# Reshaping a nanobody against Mini-ribonuclease 3

The target is Mini-ribonuclease 3 from Alicyclobacillaceae, possibly a single domain of it, and the binder is a 122-residue nanobody.

Target sequence: MKQLWRVEDISPLGLAFIGDAIWEIYARNHCLNLGVRRPRDLHLRCTRYVAASAQAEALKMLEPVLNEAELEMVRRGRNQKSAHVRRNVDVLVYRYSTGFETLIGYLHATDQIERLHELAALALAYLDEIER

Starting nanobody: QVQLVESGGGLVQAGASLRLSCAASGSINDDSFGILGWYRQAPGKQRELVAAILIQYDATNYADSVKGRFTISRDRAKNMVYLQMNSLKPEDTAVYYCNFLQVNYYSAESSWGQGTQVTVSS

Backbone model:
């Protein structure tokens, strides 16, 4: 599908919008790779990766390896005032999760497939280790 | 598969220093894609990252609670990972684990040590 829009014309929340969907695909595939099969169990397990707290933890771990452009995207996403603050979620945690999703959306939208896979693989593996 | 053994834990007073060591029985080369680090688990709490080296990047990460006090390092020749812990506080009391998480496109392989107890008294 051809992308008819430019990244520089999209708000950080717009990038987070698509990044949420892209990250969901990674999280769901990861659950299937772990051998989870029942639909209810898939939904429950996927929450471990897509929850704002999980995304925030992943971003904190990844920050030291991000380049300047990636850090700028994270910063722009974290600095957004959001109308979608989820219940029982710390505002700082939510801002970090928005930064994470903005980064994912940016890498997707700029066709940086190898970089996106690399960072996603680290994040998913790390999140499994802190739950062990 | 890398096997890891921690040492250097003990009972110390607040403000003291300890150096934890982790001996690896297999090669951990600079081409490894993954995380080599120290985690800790206090009674009744989840295991948390303390300090890590993201190997291929040669980058380090620290938990906010230990920044400025703890330092992770490697001795590649001796195949050792260290955690220098300064200005210890009672809240640092935990079992400390060494971990190597090797990450591939489709999988991850994890090696854990058996842990070393650190107890910090006031």
């Amino acid at each position: 599908m051809k992308q008819l829009w430019r990244v520089e014309d999209i708000s950080p929340l717009g990038l987070a919008f698509i990044g949420d969907a892209i990250w969901e695909i990674y999280a769901r595939n990861h659950c299937l790779n772990l051998g989870v099969r029942r639909p209810r169990d898939l939904h429950l397990r996927c929450t471990r990766y897509v929850a704002a707290s999980a995304q925030a933890e992943a971003l904190k771990m990844l920050e030291p390896v991000l380049n300047e452009a990636e850090l700028e995207m994270v910063r722009r996403g974290r600095n957004q005032k959001s109308a979608h603050v989820r219940r029982n979620v710390d505002v700082l945690v939510y801002r970090y999760s928005t930064g994470f999703e903005t980064l994912i959306g940016y890498l997707h939208a700029t066709d940086q497939i190898e970089r996106l896979h690399e960072l996603a693989a680290l994040a998913l593996a790390y999140l499994d280790e802190i739950e062990r | 598969q890398v096997q890891l053994v921690e040492s250097g834990g003990g009972l110390v007073q607040a403000g003291a220093s300890l150096r934890l060591s982790c001996a690896a029985s297999g090669s951990i080369n600079d081409d490894s894609f993954g995380i080599l680090g120290w985690y800790r688990q206090a009674p009744g709490k989840q295991r948390e990252l303390v300090a890590a080296i993201l190997i291929q990047y040669d980058a380090t990460n620290y938990a906010d609670s230990v920044k400025g006090r703890f330092t992770i390092s490697r001795d590649r020749a001796k195949n050792m990972v260290y955690l220098q812990m300064n200005s210890l506080k009672p809240e640092d009391t935990a079992v400390y684990y060494c971990n190597f998480l090797q990450v591939n496109y489709y999988s991850a392989e994890s090696s854990w040590g058996q842990g070393t107890q650190v107890t910090v008294s006031s």

Nothing here has been assayed: structures and effects on binding alike are model predictions. Numbering runs sequentially along each chain, not by an antibody scheme.

The nanobody lies across two helical stretches of the target. Its CDR2 covers target K60 to V65, CDR3 follows target H117 to E129, and CDR1 reaches both. The contact is largely hydrophobic, with hydrogen bonds to target E118, E129 and the backbone of K60 and M61. Each mutant is built from and compared with the reference, the best design so far.

## Y105T

Introduced into the binder, Y105T leaves predicted affinity about the same. In CDR3, Y105 rests against target H117, while threonine finds no lasting partner. That contact seems to contribute little, and the starting design remains the reference.

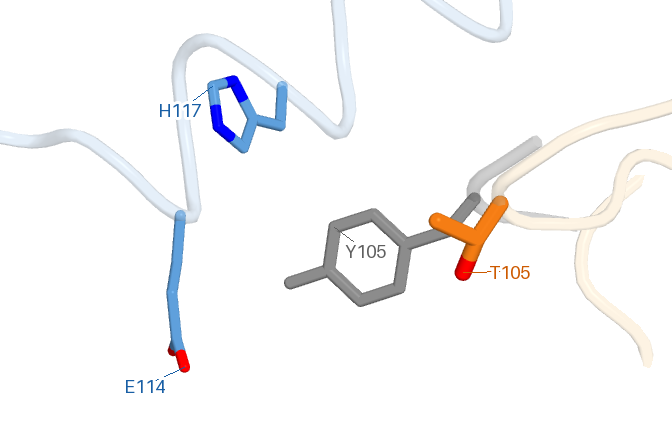
Y105T beside target E114 and H117, with the old side chain gray, the new one orange and target residues blue. These views use one predicted model apiece and draw its polar contacts as dashes; only those that persist from model to model count as bonds in the text.

## V103P

The binder with V103P is predicted to be far weaker than the reference. V103 in CDR3 meets the small side chain of target A121, but the mutant cannot be placed reliably. Proline removes a backbone NH and restricts the chain, which may distort the loop.

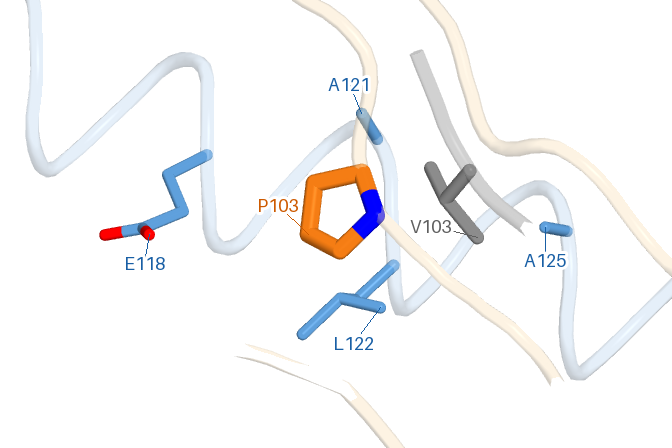
V103P with target E118, A121, L122 and A125.

## Y57S, L101Y and A108P

Together, Y57S, L101Y and A108P sharply reduce predicted affinity. In the reference, CDR2 residue Y57 touches target V65 and hydrogen-bonds to E118, while in CDR3, L101 covers target A125 and E129 and A108 grazes A125. The mutant has no dependable binding mode. Lost contacts, crowding or a stiffened loop could each be responsible.

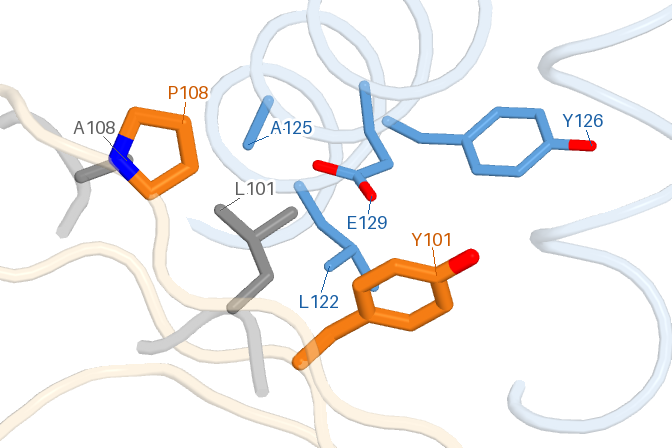
L101Y and A108P with target L122, A125, Y126 and E129.

## S110D

The S110D mutant is classed as strongly affinity-reducing in the model. S110 in CDR3 hydrogen-bonds to target E129; with aspartate, the placement of the binder becomes uncertain. A small, neutral hydroxyl probably suits this spot better than a carboxylate, which normally cannot donate that bond.

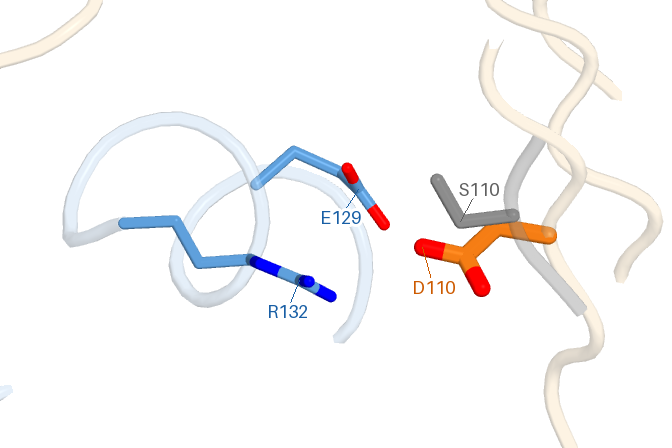
S110D with target E129 and R132.

## N61Y, L101P and A108D

The prediction for N61Y, L101P and A108D is a large loss of affinity. N61 in CDR2 touches target P64 and hydrogen-bonds to the backbone of K60 and M61. The mutant gives up that amide, puts proline at the CDR3 contact with target A125 and E129, and adds a charge nearby. No convincing complex emerges, and the causes cannot be separated.

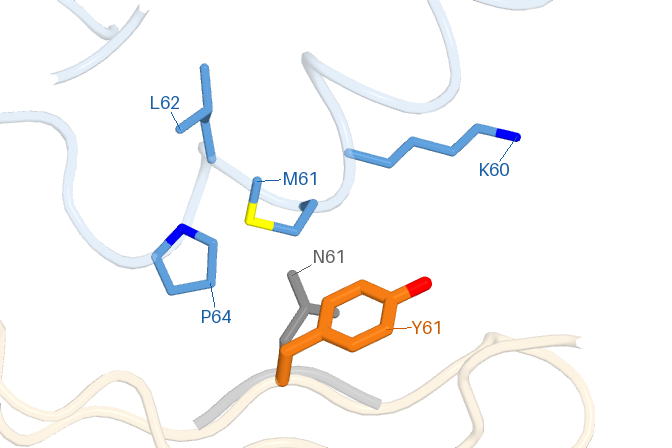
N61Y with target K60, M61, L62 and P64, the mutant laid onto the earlier design's pose.

## S110R

When introduced into this binder, S110R severely impairs predicted binding. Arginine might seem a natural partner for target E129, yet serine's hydrogen bond gives way to an unresolved binding mode. Since both charges fare badly, the position appears to need something small and neutral.

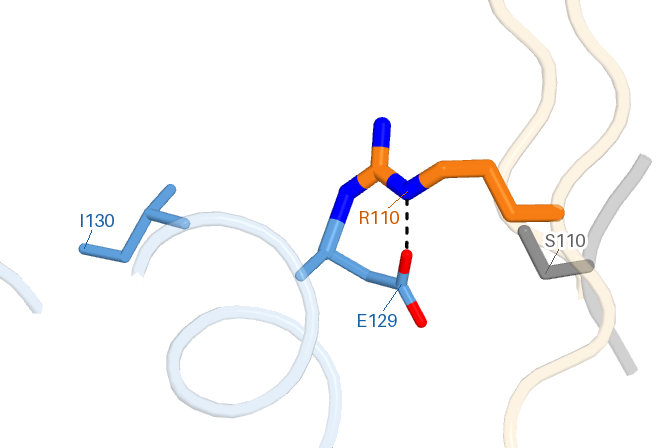
S110R with target E129 and I130.

## A59I, L101I and A108T

Combining A59I, L101I and A108T gives a greatly compromised predicted affinity. A59 in CDR2 sits against target P64, and the other two positions face target A125. All three new side chains branch next to the backbone and may fit these spaces poorly, but the complex is too uncertain to single one out.

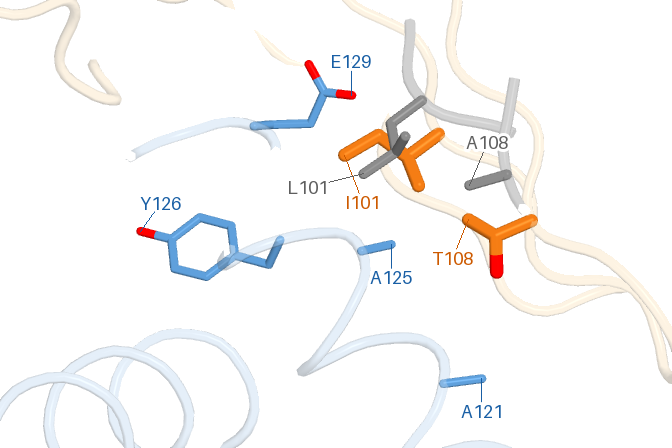
L101I and A108T with target A121, A125, Y126 and E129.

## Y57R

The Y57R mutant is a weaker predicted binder than the reference. Arginine keeps neither tyrosine's contact with target V65 nor its hydrogen bond to E118, and binder I35 loses target Y126. A flexible, charged chain is probably a poor substitute for a ring on this hydrophobic patch.

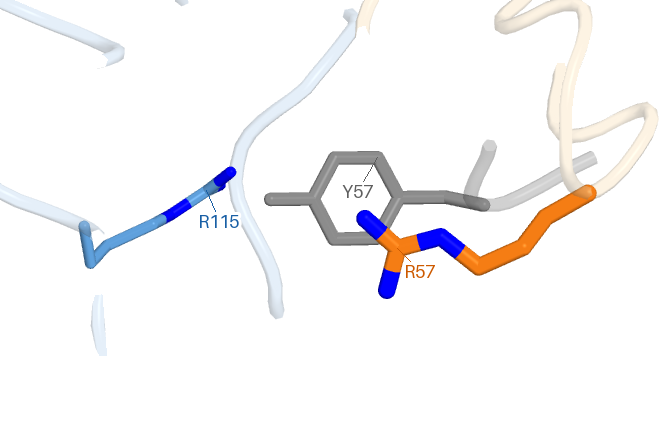
Y57R with target R115, the old binder laid onto the new pose.

## L54Y

The L54Y replacement enhances predicted affinity. Leucine at this CDR2 position reaches only target V65, whereas tyrosine spreads over M61, P64 and V65 and hydrogen-bonds to the M61 backbone. Binder F33 gains target V65 and L119, and binder L101 gains target L122.

This broader fit apparently outweighs the losses: binder I35 leaves target Y126, and the hydrogen bonds from binder Y57 to target E118 and from binder N61 to target K60 disappear. The mutant becomes the reference.

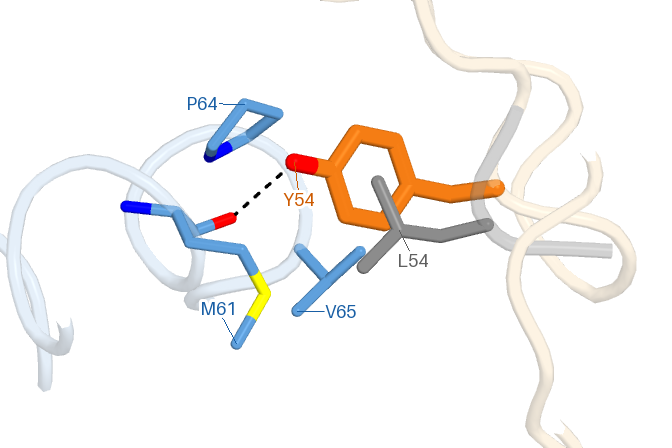
L54Y with target M61, P64 and V65.

## F33H

The model classes F33H as affinity-reducing. F33 in CDR1 nestles among target V65, E118, L119 and L122. Histidine retains only E118, adding a hydrogen bond, while binder I35 and L101 also lose hydrophobic contacts. Although binder Y57 regains its bond to target E118, polar gains seem unable to repay the lost nonpolar cover.

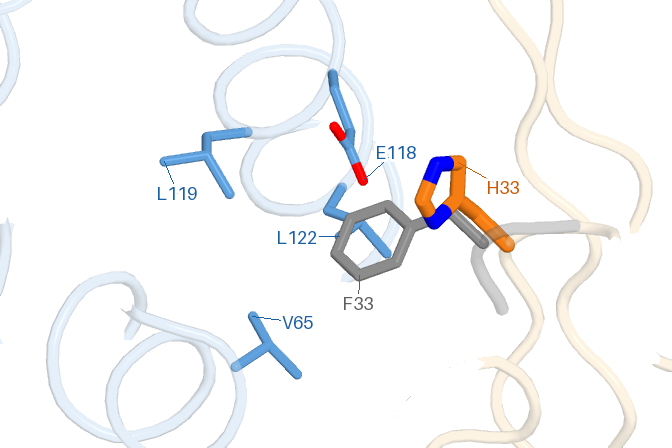
F33H with target V65, E118, L119 and L122.

## Y54F, L101W and S107Y

Y54F, L101W and S107Y together carry a large predicted affinity penalty. Phenylalanine keeps tyrosine's nonpolar contacts and adds target L122, but cannot hydrogen-bond to M61. Tryptophan holds target A125 and trades L122 and Y126 for E129, while CDR3 position 107 only skims target A121 before and after. Binder S110 also loses its bond to target E129. Either the missing hydroxyl or the added bulk could matter.

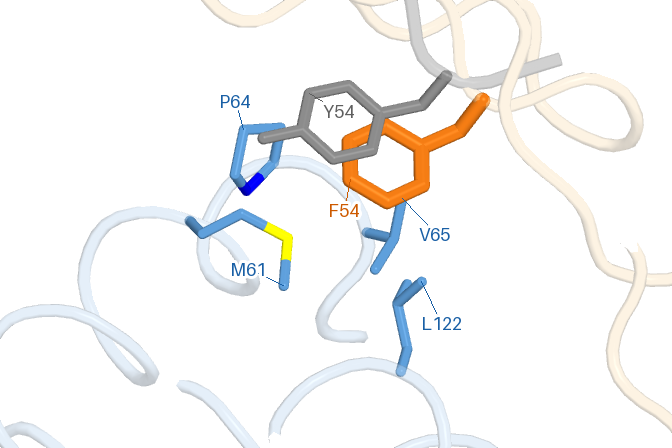
Y54F with target M61, P64, V65 and L122.

## E109Y

E109Y improves predicted binding. Neither side chain at this CDR3 position touches the target persistently, so direct contacts do not explain the gain. Elsewhere, binder Y39 reaches target I130, binder N61 recovers its bond to target K60, and binder L101 shifts from target L122 to E129; binder F33 loses target L119. Removing a negative charge may help near an acidic helix, or the loop may settle differently. This mutant is the new reference.

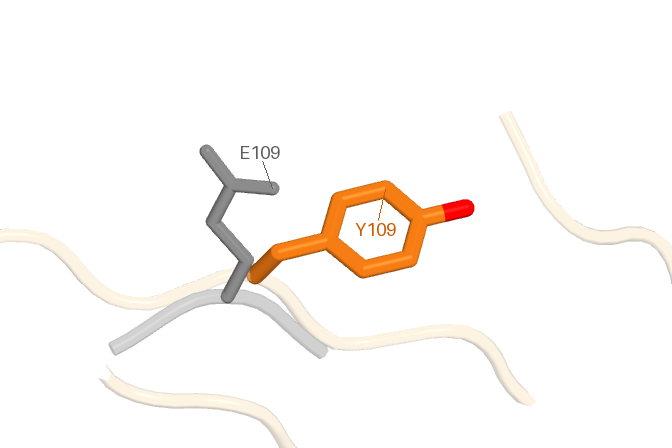
E109Y, with no target residue close enough to be drawn.

## A108Y

With A108Y, predicted affinity is essentially conserved. Where alanine brushes target A125, tyrosine lies against A125 and D128 and hydrogen-bonds to the latter. However, binder Q46 loses a hydrogen bond to target E131, and binder L101 loses target Y126. The changes may cancel, and the replacement is not kept.

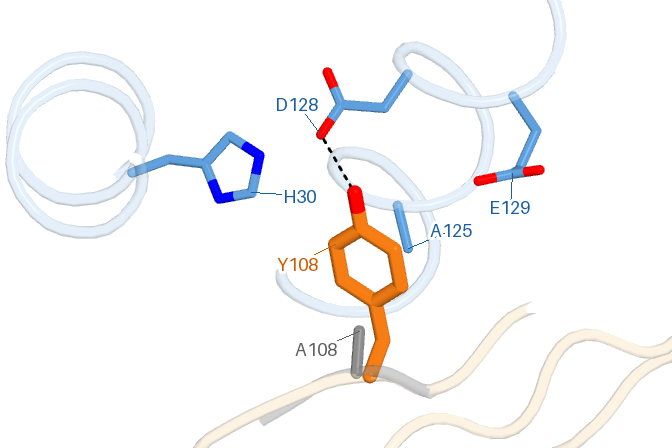
A108Y with target H30, A125, D128 and E129.

## D31G, G34N and Y105T

The binder with D31G, G34N and Y105T is predicted to be stronger than the reference. In CDR1, position 31 has no stable contact either way, and N34 gives up glycine's glancing contact with target L122. T105 settles against target H117, which tyrosine only grazes in this reference. Binder N99 gains a hydrogen bond to target E129, while binder L101 loses target Y126.

Y105T alone was neutral in an earlier background, so the CDR1 changes may contribute, but none is isolated. All three enter the reference.

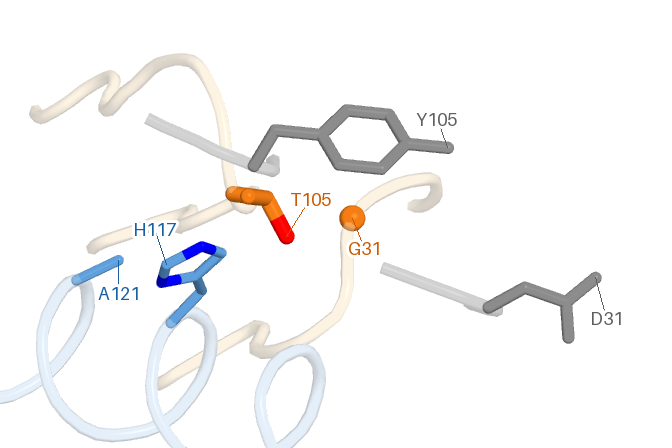
Y105T and D31G with target H117 and A121.

## Y54M

The Y54M replacement reduces predicted affinity. Methionine keeps target M61 and V65 but loses P64 and the backbone hydrogen bond, and further contacts shift around the interface. As with leucine, hydrophobicity alone seems less effective than tyrosine's broad ring and hydroxyl.

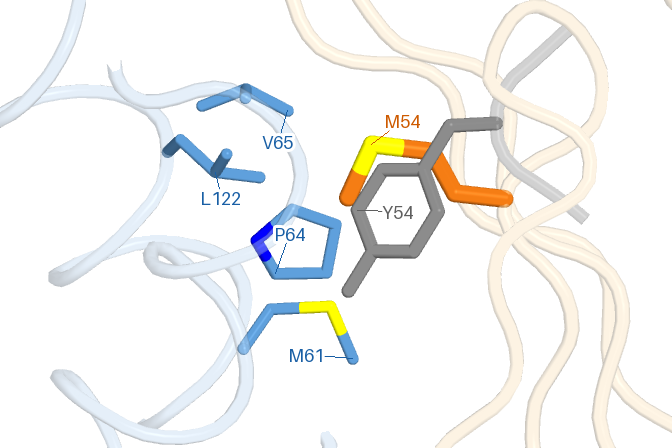
Y54M with target M61, P64, V65 and L122.

## T60I

T60I is classed as lowering predicted affinity. Both side chains at this CDR2 position only skirt target P64, so the effect is probably indirect. Binder Y57 and A59 gain contacts, but binder F33 loses target V65 and L122, and binder I35 loses target M61. Loosening this hydrophobic center may be the cost.

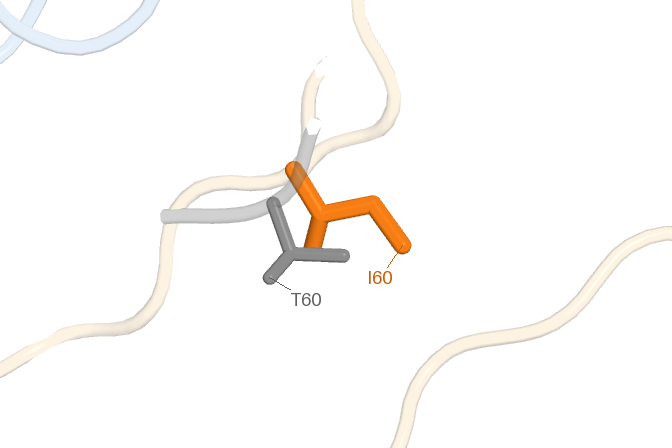
T60I, with no target residue close enough to be drawn.

## S32R

The prediction for S32R is affinity-neutral. In CDR1, S32 touches and hydrogen-bonds to target E118. Arginine forms a salt bridge there but also approaches positively charged target R115, and binder I35 loses target L122. Attraction and repulsion plausibly offset each other, and serine stays.

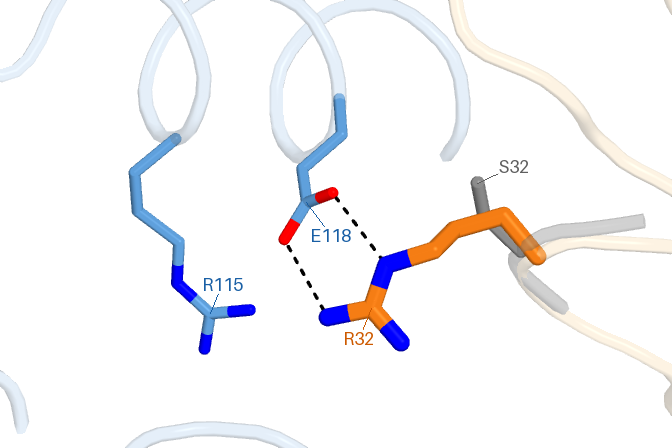
S32R with target R115 and E118.

## The resulting design

The best design carries D31G, G34N, L54Y, Y105T and E109Y. Its predicted binding is far better than that of the start, and its interface is modelled with confidence.

Final nanobody: QVQLVESGGGLVQAGASLRLSCAASGSINDGSFNILGWYRQAPGKQRELVAAIYIQYDATNYADSVKGRFTISRDRAKNMVYLQMNSLKPEDTAVYYCNFLQVNTYSAYSSWGQGTQVTVSS

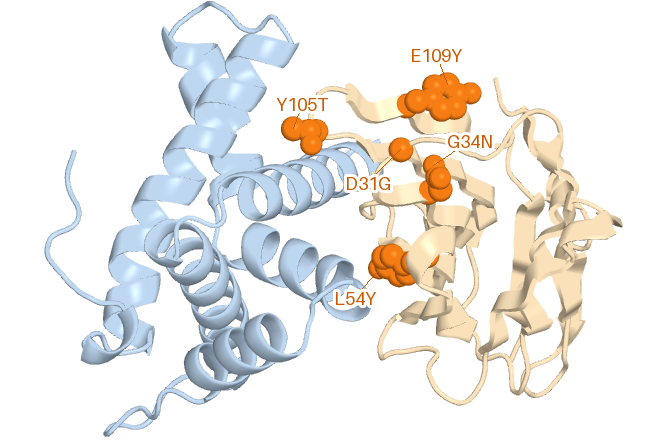
The whole final complex, with the target pale blue, the binder pale orange and side chains that differ from the start as orange spheres.

## What the target asks of a binder

The predictions favor hydrophobic cover over target M61, P64, V65 and L122. Binder Y54 supplies a ring and a backbone hydrogen bond, supported by nonpolar F33 and I35 and aromatic Y57. Aliphatic residues at 54, histidine at 33 and arginine at 57 all fare worse.

Along target A121 to Y126, the favored design keeps binder V103 and L101, flanked by framework Y39 and L49. Every mutant altering L101 fares badly, though always alongside other replacements. Target E129 is met by neutral hydrogen-bond donors, binder N99, S110 and W112, while binder N61 holds the target K60 backbone.

The predictions argue against either charge at binder position 110, proline at 103 and isoleucine at 60. Added contacts at 32 and 108 bring no net gain, whereas tyrosine in place of glutamate at 109 is favored without any steady contact of its own.